# Editing an antibody Fv against a DUF4440 protein

A phenylalanine set between two tyrosines marks the binding site on this DUF4440 domain-containing protein from Bacillota, where an aromatic loop lies beside an acidic helix. All structures here are modeled, so every effect on binding is a prediction, not a measurement.

Target: MKEKILTLEKNLYKLEYISNKEWLEKIIDNNFSECGKSGYLFYKKDTIESLLECTEDRPIKIYNYEYKKIDEKTYLVHYITKSQDKIYYRTSIWINNLELKLLYHQATEFHEKIDLIEY

Starting Fv: VH: EVKLVESGGGLVQPGGSLKLSCAASGIDFEKARMSWVRQTPEKRLEWVAYINALSRLIYYPDTVKGRFTISRDNAKNSLYLQMSSLRSEDTAMYYCAREWLNKDTVELDDVWGAGTTVTVSS VL: DIQMTQSPSSLSASLGGKVTITCKASQDVRKQLAWYQHKPGKGPRLLIQYTNLLQPDIPSRFTGSGSGRDYSFSISNLEPEDIAIYYCLQYYSPSTFGGGTQLEIK

Co-folded model of the target and the binder:
Amino acid sequence: MKEKILTLEKNLYKLEYISNKEWLEKIIDNNFSECGKSGYLFYKKDTIESLLECTEDRPIKIYNYEYKKIDEKTYLVHYITKSQDKIYYRTSIWINNLELKLLYHQATEFHEKIDLIEY
Amino acid sequence: EVKLVESGGGLVQPGGSLKLSCAASGIDFEKARMSWVRQTPEKRLEWVAYINALSRLIYYPDTVKGRFTISRDNAKNSLYLQMSSLRSEDTAMYYCAREWLNKDTVELDDVWGAGTTVTVSS
Amino acid sequence: DIQMTQSPSSLSASLGGKVTITCKASQDVRKQLAWYQHKPGKGPRLLIQYTNLLQPDIPSRFTGSGSGRDYSFSISNLEPEDIAIYYCLQYYSPSTFGGGTQLEIK
């Protein structure tokens, strides 16, 4: 499960996957929400619209990946991404009812100095 | 500077076809999310078509689905609405509009044309 | 589709007065609600998005509020230029407009 979720998180930065509407509809839960640098909540429709406007791979690597099973069907992951001169601490919640789906994503600009370990 | 200009409206018989055009200037059209919205004679506003910047996401309400087709030509900064099987209830002023909600910036921007009239009458 | 019930359908008020327009959604629209002004011979104009976020160059006498299914829009210190039809729009789901409110000024 740890490696499966890591692969899905990586695929969300690859044009091959995020340009595929059917794949996005499948892996994002209908109750999905996220909050990023704008400070506003956005939902499944907003996220799919934004991802479908991407024209290239997002040049982002996953660092310091952490994985925790928090109950029978629910998984919490944390990781760091670097984009240009900024570092973001990211949190995702995945749920596995019948299929594994992304339920929540948070990105916060990260200011702590830390050694980055690529995954 | 920022301007959207609709054209192609006119009088058409029920069952007929009409193609609307919208010319954009002063905006980055290739990044714009675009819509067609109509105002009926009863002064109701109805969204009738949506297309994202890369034409990867296209939506229609049930009232026009299968009869209307939205398209765009980013090289010509142009938006289109192909209407077919027209009915009297399609009589309206048709507006071209930029929809701009960017979740990363919460972009505060709104651009509409002045509209083009479509009359469906025998 | 999310249905928007806008009230009232028409209003008459005095210069310098205040009016309030309401919209009720058939389901929670998560504050993704906008208010438009429409005058004859022009395209609609966005006044407010995300419930209470004023567009640039819109005076603070225009206000919005609400959450869930219930939203309000107010104009204070009414001016002659405010004669228009006002519409709410939800954009949480495929967009739908309220029925509109015609504002008249005595």
């Amino acid at each position: 499960m740890k490696e499966k979720i890591l692969t899905l998180e990586k695929n969300l930065y690859k044009l091959e996957y995020i340009s595929n509407k059917e794949w996005l509809e499948k892996i994002i839960d209908n109750n999905f929400s996220e909050c990023g640098k704008s400070g506003y909540l956005f939902y499944k429709k907003d996220t799919i619209e934004s991802l479908l406007e991407c024209t290239e791979d997002r040049p982002i690597k996953i660092y310091n990946y952490e994985y925790k099973k928090i109950d029978e069907k629910t998984y919490l992951v944390h990781y760091i991404t670097k984009s240009q001169d900024k570092i973001y601490y990211r949190t995702s919640i995945w749920i596995n009812n019948l299929e594994l789906k992304l339920l929540y994503h948070q990105a916060t600009e990260f200011h702590e100095k830390i050694d980055l370990i690529e995954y | 500077e920022v301007k959207l200009v609709e054209s192609g409206g006119g009088l058409v018989q029920p069952g007929g076809s009409l193609k609307l055009s919208c010319a954009a200037s002063g905006i980055d059209f290739e990044k714009a999310r675009m819509s067609w919205v109509r105002q009926t004679p009863e002064k109701r506003l109805e969204w009738v078509a949506y297309i994202n910047a890369l034409s990867r996401l296209i939506y229609y309400p049930d009232t026009v689905k299968g009869r209307f087709t939205i398209s765009r030509d980013n090289a010509k900064n142009s938006l289109y609405l192909q209407m077919s099987s027209l009915r009297s209830e399609d009589t309206a002023m048709y507006y071209c509009a930029r929809e701009w909600l960017n979740k990363d910036t919460v972009e505060l921007d709104d651009v509409w044309g002045a509209g083009t009239t479509v009359t469906v009458s025998s | 589709d999310i249905q928007m019930t806008q009230s009232p359908s028409s209003l008459s008020a005095s210069l310098g007065g205040k009016v309030t327009i309401t919209c009720k959604a058939s389901q929670d629209v998560r504050k993704q609600l906008a208010w438009y002004q429409h005058k004859p011979g022009k395209g609609p104009r966005l006044l407010i998005q995300y419930t209470n976020l004023l567009q640039p160059d819109i005076p603070s006498r225009f206000t919005g509020s609400g959450s869930g299914r219930d939203y309000s829009f107010s104009i204070s210190n009414l001016e002659p230029e405010d004669i228009a039809i006002y519409y709410c729009l939800q954009y949480y789901s495929p967009s739908t407009f309220g029925g509109g409110t015609q504002l008249e000024i005595k």

Antibody residues carry H: (heavy) or L: (light), and target residues have no prefix. Numbering is sequential along each chain. Each variant is made from and compared with the current lead, initially the starting Fv.

## 1. H:p.Val106Ile and L:p.Gln32Lys

This pair gives a much poorer predicted binder, with no reliable pose. In the lead, H:Val106 of CDR-H3 rests on Tyr40, while L:Gln32 of CDR-L1 lies against Tyr43 and hydrogen-bonds to Asp46. Lysine might complement that aspartate, but its effect cannot be separated from isoleucine's.

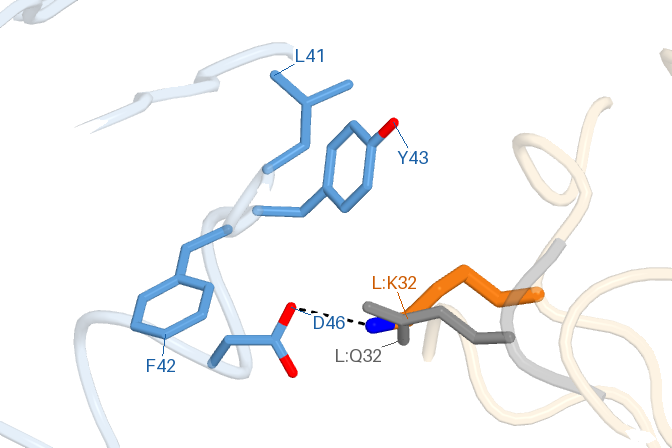
L:p.Gln32Lys near Tyr43 and Asp46, with the old side chain gray, the new one orange and target residues blue. Throughout, dashed lines are the polar contacts of just the one model drawn; some don't hold up in repeat predictions, and the text doesn't count them.

## 2. L:p.Tyr92Gln and L:p.Ser93Glu

Together these CDR-L3 edits make a poorer predicted binder whose placement is uncertain. L:Tyr92 lies against Tyr43, and L:Ser93 grazes Lys45. Losing the aromatic ring may cost more than an acid near Lys45 can repay.

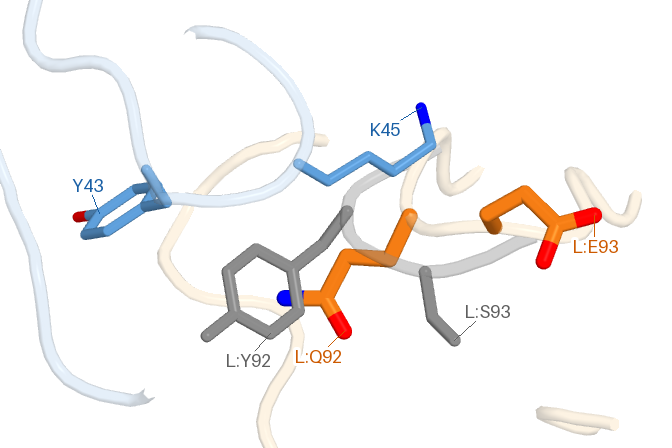
L:p.Tyr92Gln and L:p.Ser93Glu beside Tyr43 and Lys45.

## 3. H:p.Val106Ile and L:p.Ser93Gly

The result is a better predicted binder, and both edits enter the current lead. Where valine meets only Tyr40, H:Ile106 also reaches Ser38 and Phe42. Glycine, like serine, only brushes Lys45, and H:Tyr50 loses its hydrogen bond to Glu49. Broader hydrophobic packing plausibly explains the gain, although neither edit is isolated. Isoleucine's presence here casts suspicion on the lysine in variant 1.

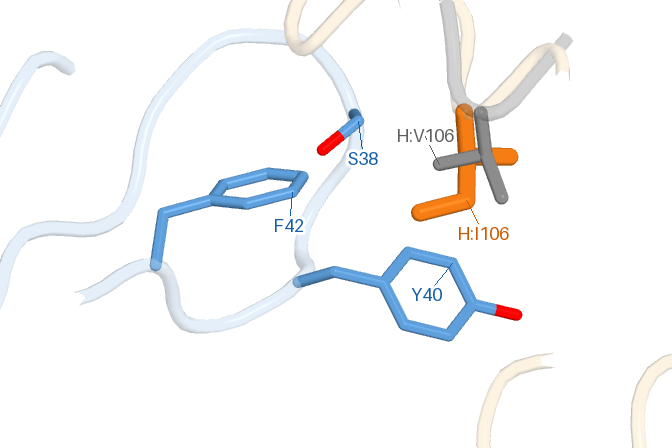
H:p.Val106Ile beside Ser38, Tyr40 and Phe42.

## 4. H:p.Leu54Tyr and H:p.Lys103Gln

A far poorer predicted binder follows, without a dependable pose. H:Leu54 of CDR-H2 contacts Glu53 and Thr55. H:Lys103 of CDR-H3 forms a salt bridge with Glu34, lies on Phe42 and bonds through its backbone to Ser38. Neutral glutamine cannot keep the salt bridge, and tyrosine may crowd its neighbors.

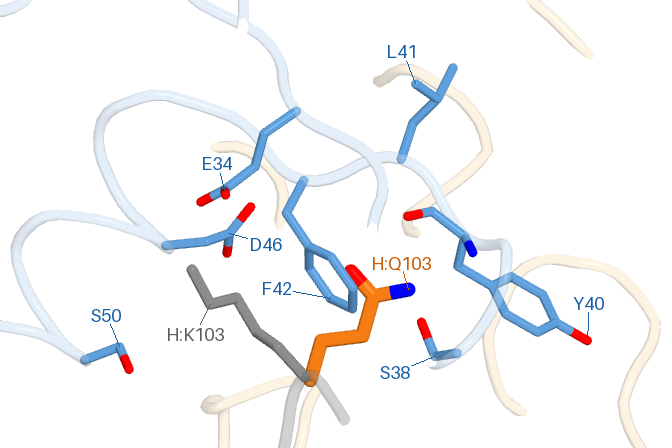
H:p.Lys103Gln laid onto the earlier pose, near Glu34, Ser38 and Phe42.

## 5. H:p.Arg33Met and L:p.Arg30Lys

This variant is a poorer predicted binder. In CDR-H1, methionine keeps arginine's packing on Glu53 but gives up its salt bridges to Glu49 and Glu53. Lysine in CDR-L1 retains the Tyr43 contact. Glu53 gains hydrogen bonds from H:Asn52 and the H:Ala53 backbone, but these apparently cannot replace the charge pairing.

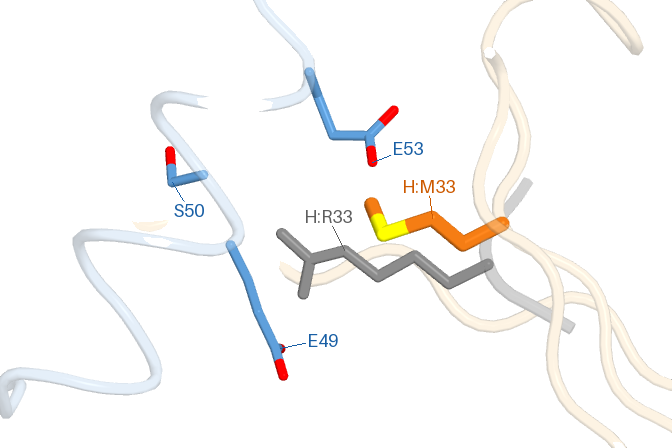
H:p.Arg33Met facing Glu49 and Glu53.

## 6. L:p.Tyr50Val and L:p.Leu53Ile

These CDR-L2 edits yield a much poorer predicted binder that cannot be placed reliably. L:Tyr50 sits against Tyr40, which L:Leu53 only skims. Replacing a broad ring with short valine is the likelier cause, though the pair leaves this unproven.

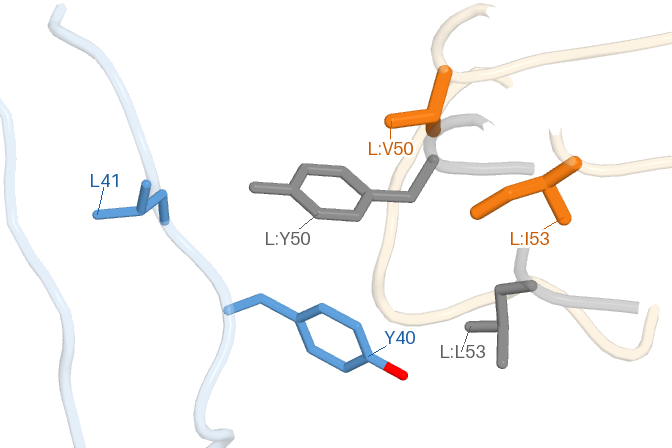
L:p.Tyr50Val and L:p.Leu53Ile near Tyr40 and Leu41.

## 7. H:p.Asp104Thr and L:p.Gly93Gln

The combination is a far poorer predicted binder, with an unresolved pose. In the lead, H:Asp104 of CDR-H3 only grazes Lys37 and Ser38, as L:Gly93 does Lys45. Such slight contacts do not explain the drop; loop shape or lost attraction to Lys37 may contribute.

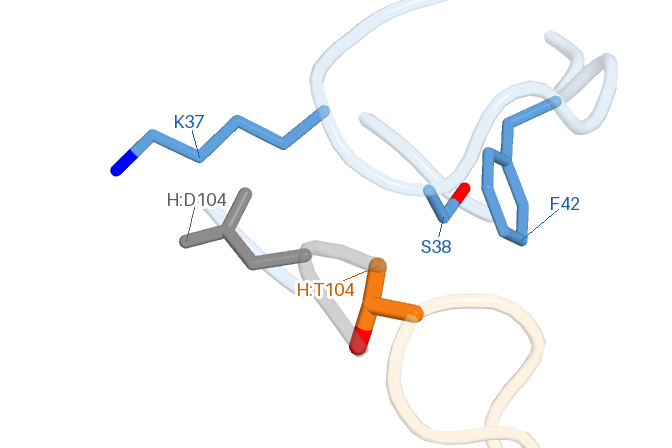
H:p.Asp104Thr laid onto the earlier pose, near Lys37, Ser38 and Phe42.

## 8. H:p.Arg33Val

Valine alone produces a much poorer predicted binder and no trustworthy complex. It lacks both the charge that pairs with Glu49 and Glu53 and the reach that lets methionine still touch Glu53. The two replacements suggest that length and positive charge both matter.

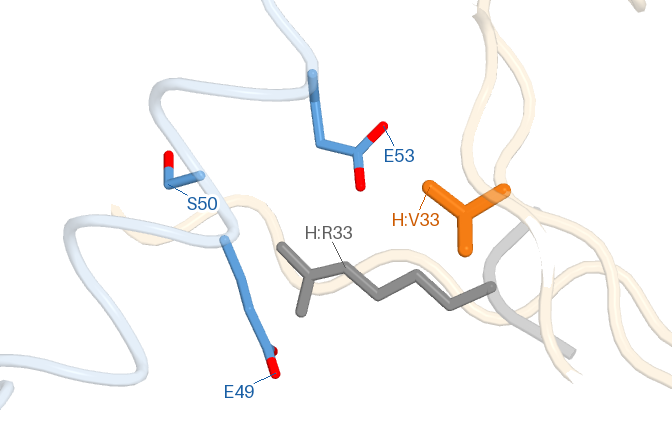
H:p.Arg33Val facing Glu49 and Glu53.

## 9. H:p.Tyr50Asn

This CDR-H2 edit makes a far poorer predicted binder, with no settled pose. H:Tyr50 has only marginal contact with Glu49 in the lead, too little to account for the loss. Its ring may instead support neighboring binder residues in a way that smaller asparagine cannot.

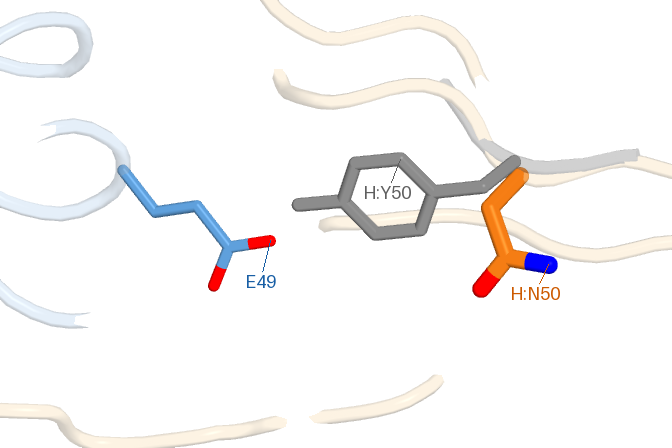
H:p.Tyr50Asn laid onto the earlier pose, near Glu49.

## 10. H:p.Arg56Gly

With glycine, the Fv is a much poorer predicted binder of uncertain orientation. H:Arg56 of CDR-H2 hydrogen-bonds to the backbones of Leu52 and Cys54, where the helix gives way to a loop. Glycine removes that side chain and may also loosen the CDR.

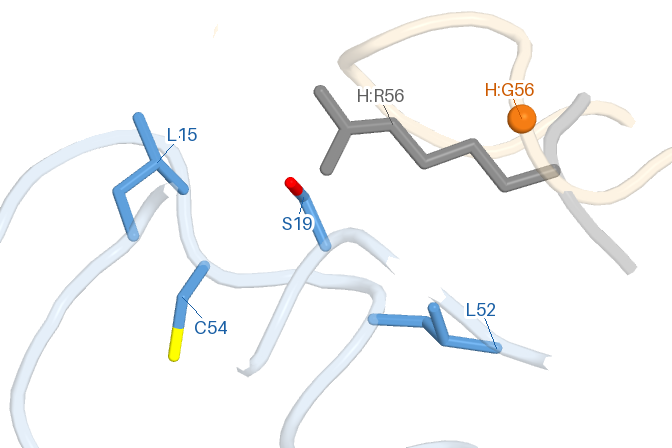
H:p.Arg56Gly near Leu52 and Cys54.

## 11. L:p.Gln32His

Histidine gives a poorer predicted binder. It preserves glutamine's Tyr43 contact and Asp46 hydrogen bond, and adds packing on Asp46. Elsewhere, however, H:Leu101 loses its packing on Phe42, and H:Lys103 its backbone bond to Ser38. The rigid ring may fit locally while shifting CDR-H3.

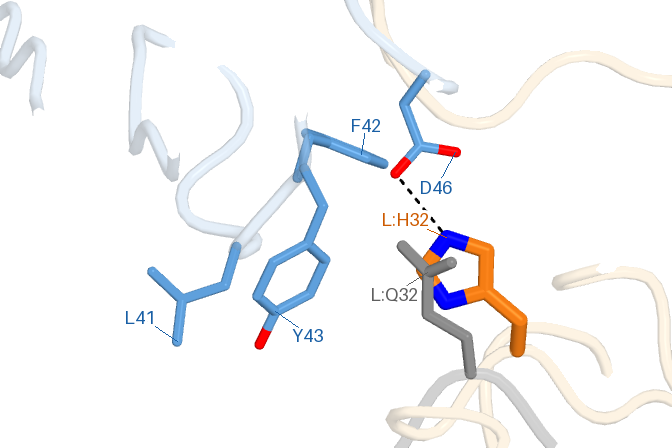
L:p.Gln32His beside Phe42, Tyr43 and Asp46.

## 12. H:p.Ala53Pro and L:p.Tyr50Asp

A much poorer predicted binder emerges, lacking a credible pose. H:Ala53 only brushes Glu53, but proline could strain CDR-H2. Aspartate puts a small, charged group where L:Tyr50 covers Tyr40. As in variant 6, removing this ring accompanies a large loss, again alongside another edit.

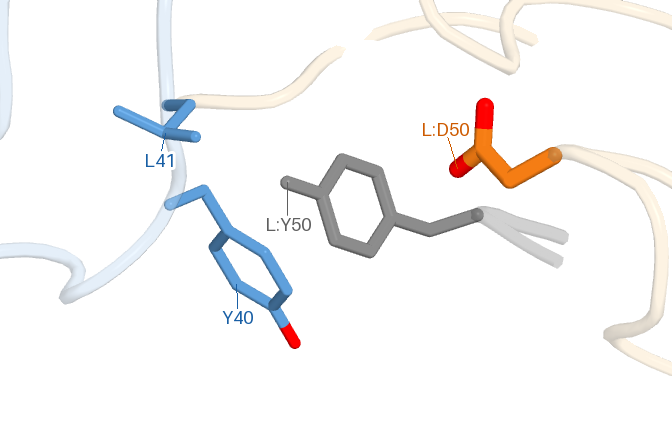
L:p.Tyr50Asp near Tyr40 and Leu41.

## 13. H:p.Tyr50Val and H:p.Leu57Pro

These CDR-H2 edits leave a far poorer predicted binder with no dependable placement. H:Leu57 nestles among Lys21, Glu49 and Leu52, and proline would shorten its reach and constrain the backbone. Valine also removes the H:Tyr50 ring near Glu49, already costly to replace in variant 9, so either edit could suffice.

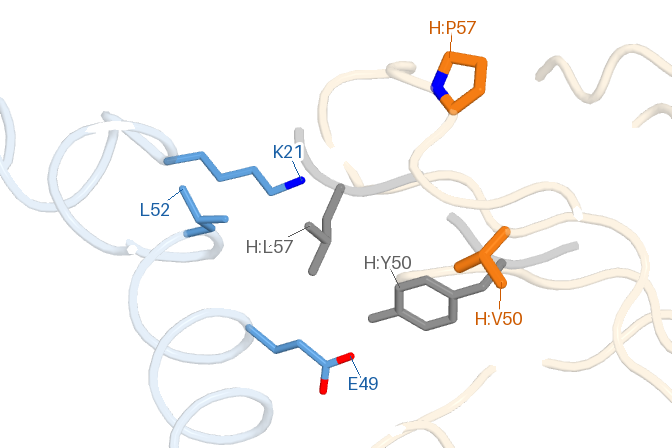
H:p.Leu57Pro and H:p.Tyr50Val laid onto the earlier pose, near Lys21, Glu49 and Leu52.

## 14. L:p.Arg30Gln and L:p.Leu53Asn

The pair is a much poorer predicted binder, and its pose is unclear. L:Arg30 lies against Tyr43, while L:Leu53 skims Tyr40. Glutamine removes a positive charge beside one ring, and asparagine removes hydrophobic surface beside the other. Their contributions cannot be separated.

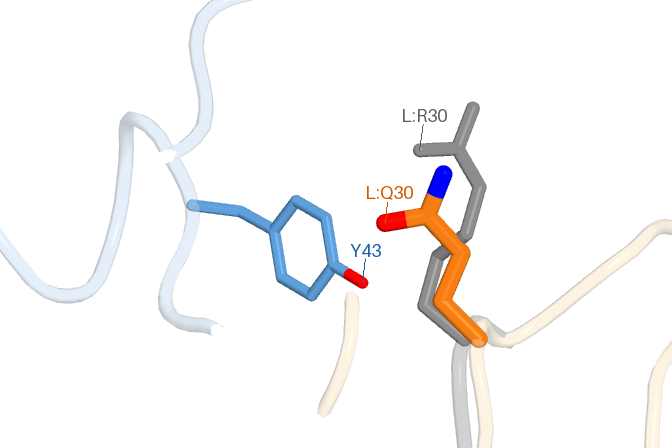
L:p.Arg30Gln laid onto the earlier pose, beside Tyr43.

## 15. H:p.Arg56Gln

Glutamine makes a far poorer predicted binder, without a reliable pose. Although it can donate hydrogen bonds, it fares badly, as glycine does. Engaging the backbones of Leu52 and Cys54 seems to call for arginine's length and charged tip.

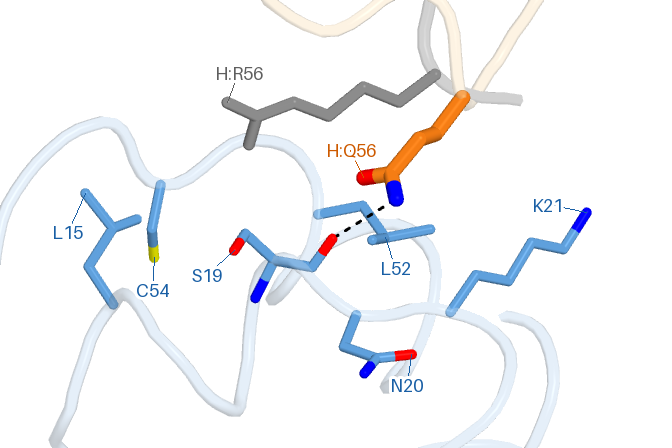
H:p.Arg56Gln near Ser19, Leu52 and Cys54.

## 16. H:p.Leu101Phe

This CDR-H3 edit gives a better predicted binder and joins the current lead. Phenylalanine contacts Phe42 as leucine does, probably with a broader aromatic surface. H:Tyr50 regains its hydrogen bond to Glu49 and H:Arg33 adds packing on that residue, although H:Lys103 loses its backbone bond to Ser38. Part of the gain may therefore come from a resettled interface.

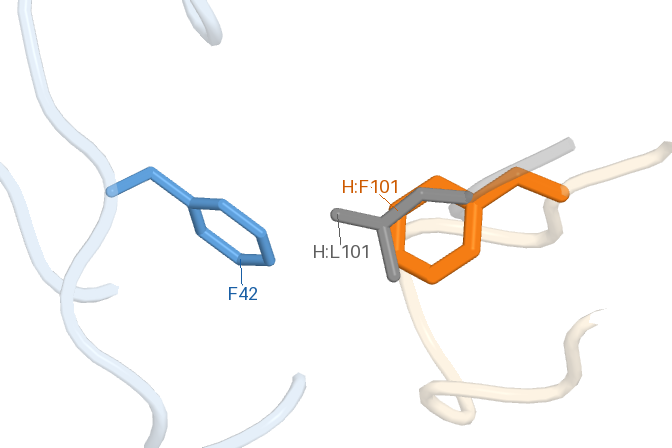
H:p.Leu101Phe beside Phe42.

## What the target wants

The best design is variant 16, carrying H:p.Leu101Phe, H:p.Val106Ile and L:p.Ser93Gly. It is a far better predicted binder than the starting Fv, with a moderately confident modeled interface.

Final Fv: VH: EVKLVESGGGLVQPGGSLKLSCAASGIDFEKARMSWVRQTPEKRLEWVAYINALSRLIYYPDTVKGRFTISRDNAKNSLYLQMSSLRSEDTAMYYCAREWFNKDTIELDDVWGAGTTVTVSS VL: DIQMTQSPSSLSASLGGKVTITCKASQDVRKQLAWYQHKPGKGPRLLIQYTNLLQPDIPSRFTGSGSGRDYSFSISNLEPEDIAIYYCLQYYGPSTFGGGTQLEIK

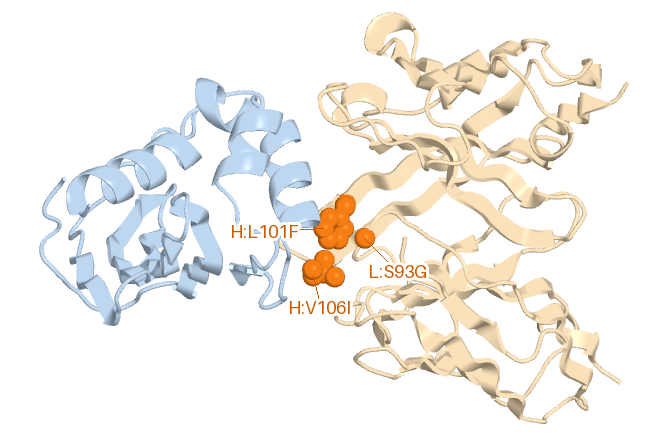
The final complex, with the target pale blue, the binder pale orange and side chains that differ from the start as orange spheres.

On the aromatic loop, the predictions favor substantial hydrophobic side chains: H:Phe101 and H:Ile106 on Phe42, L:Tyr50 on Tyr40, and L:Tyr92 with L:Arg30 on Tyr43. Along the helix, they favor H:Arg33 against Glu49 and Glu53, H:Arg56 at the Leu52 and Cys54 backbones, H:Tyr50 beside Glu49, and L:Gln32 at Asp46. H:Leu54 and H:Leu57 add packing, while H:Lys103 pairs with Glu34 and H:Asp104 with Lys37.

The clearest warnings, drawn from single edits, are against shortening and neutralizing H:Arg33 or H:Arg56, shrinking H:Tyr50, and placing histidine at L:Gln32. Paired edits more tentatively disfavor removing the light-chain tyrosine rings, neutralizing H:Lys103 or H:Asp104, enlarging L:Gly93, and introducing proline into CDR-H2.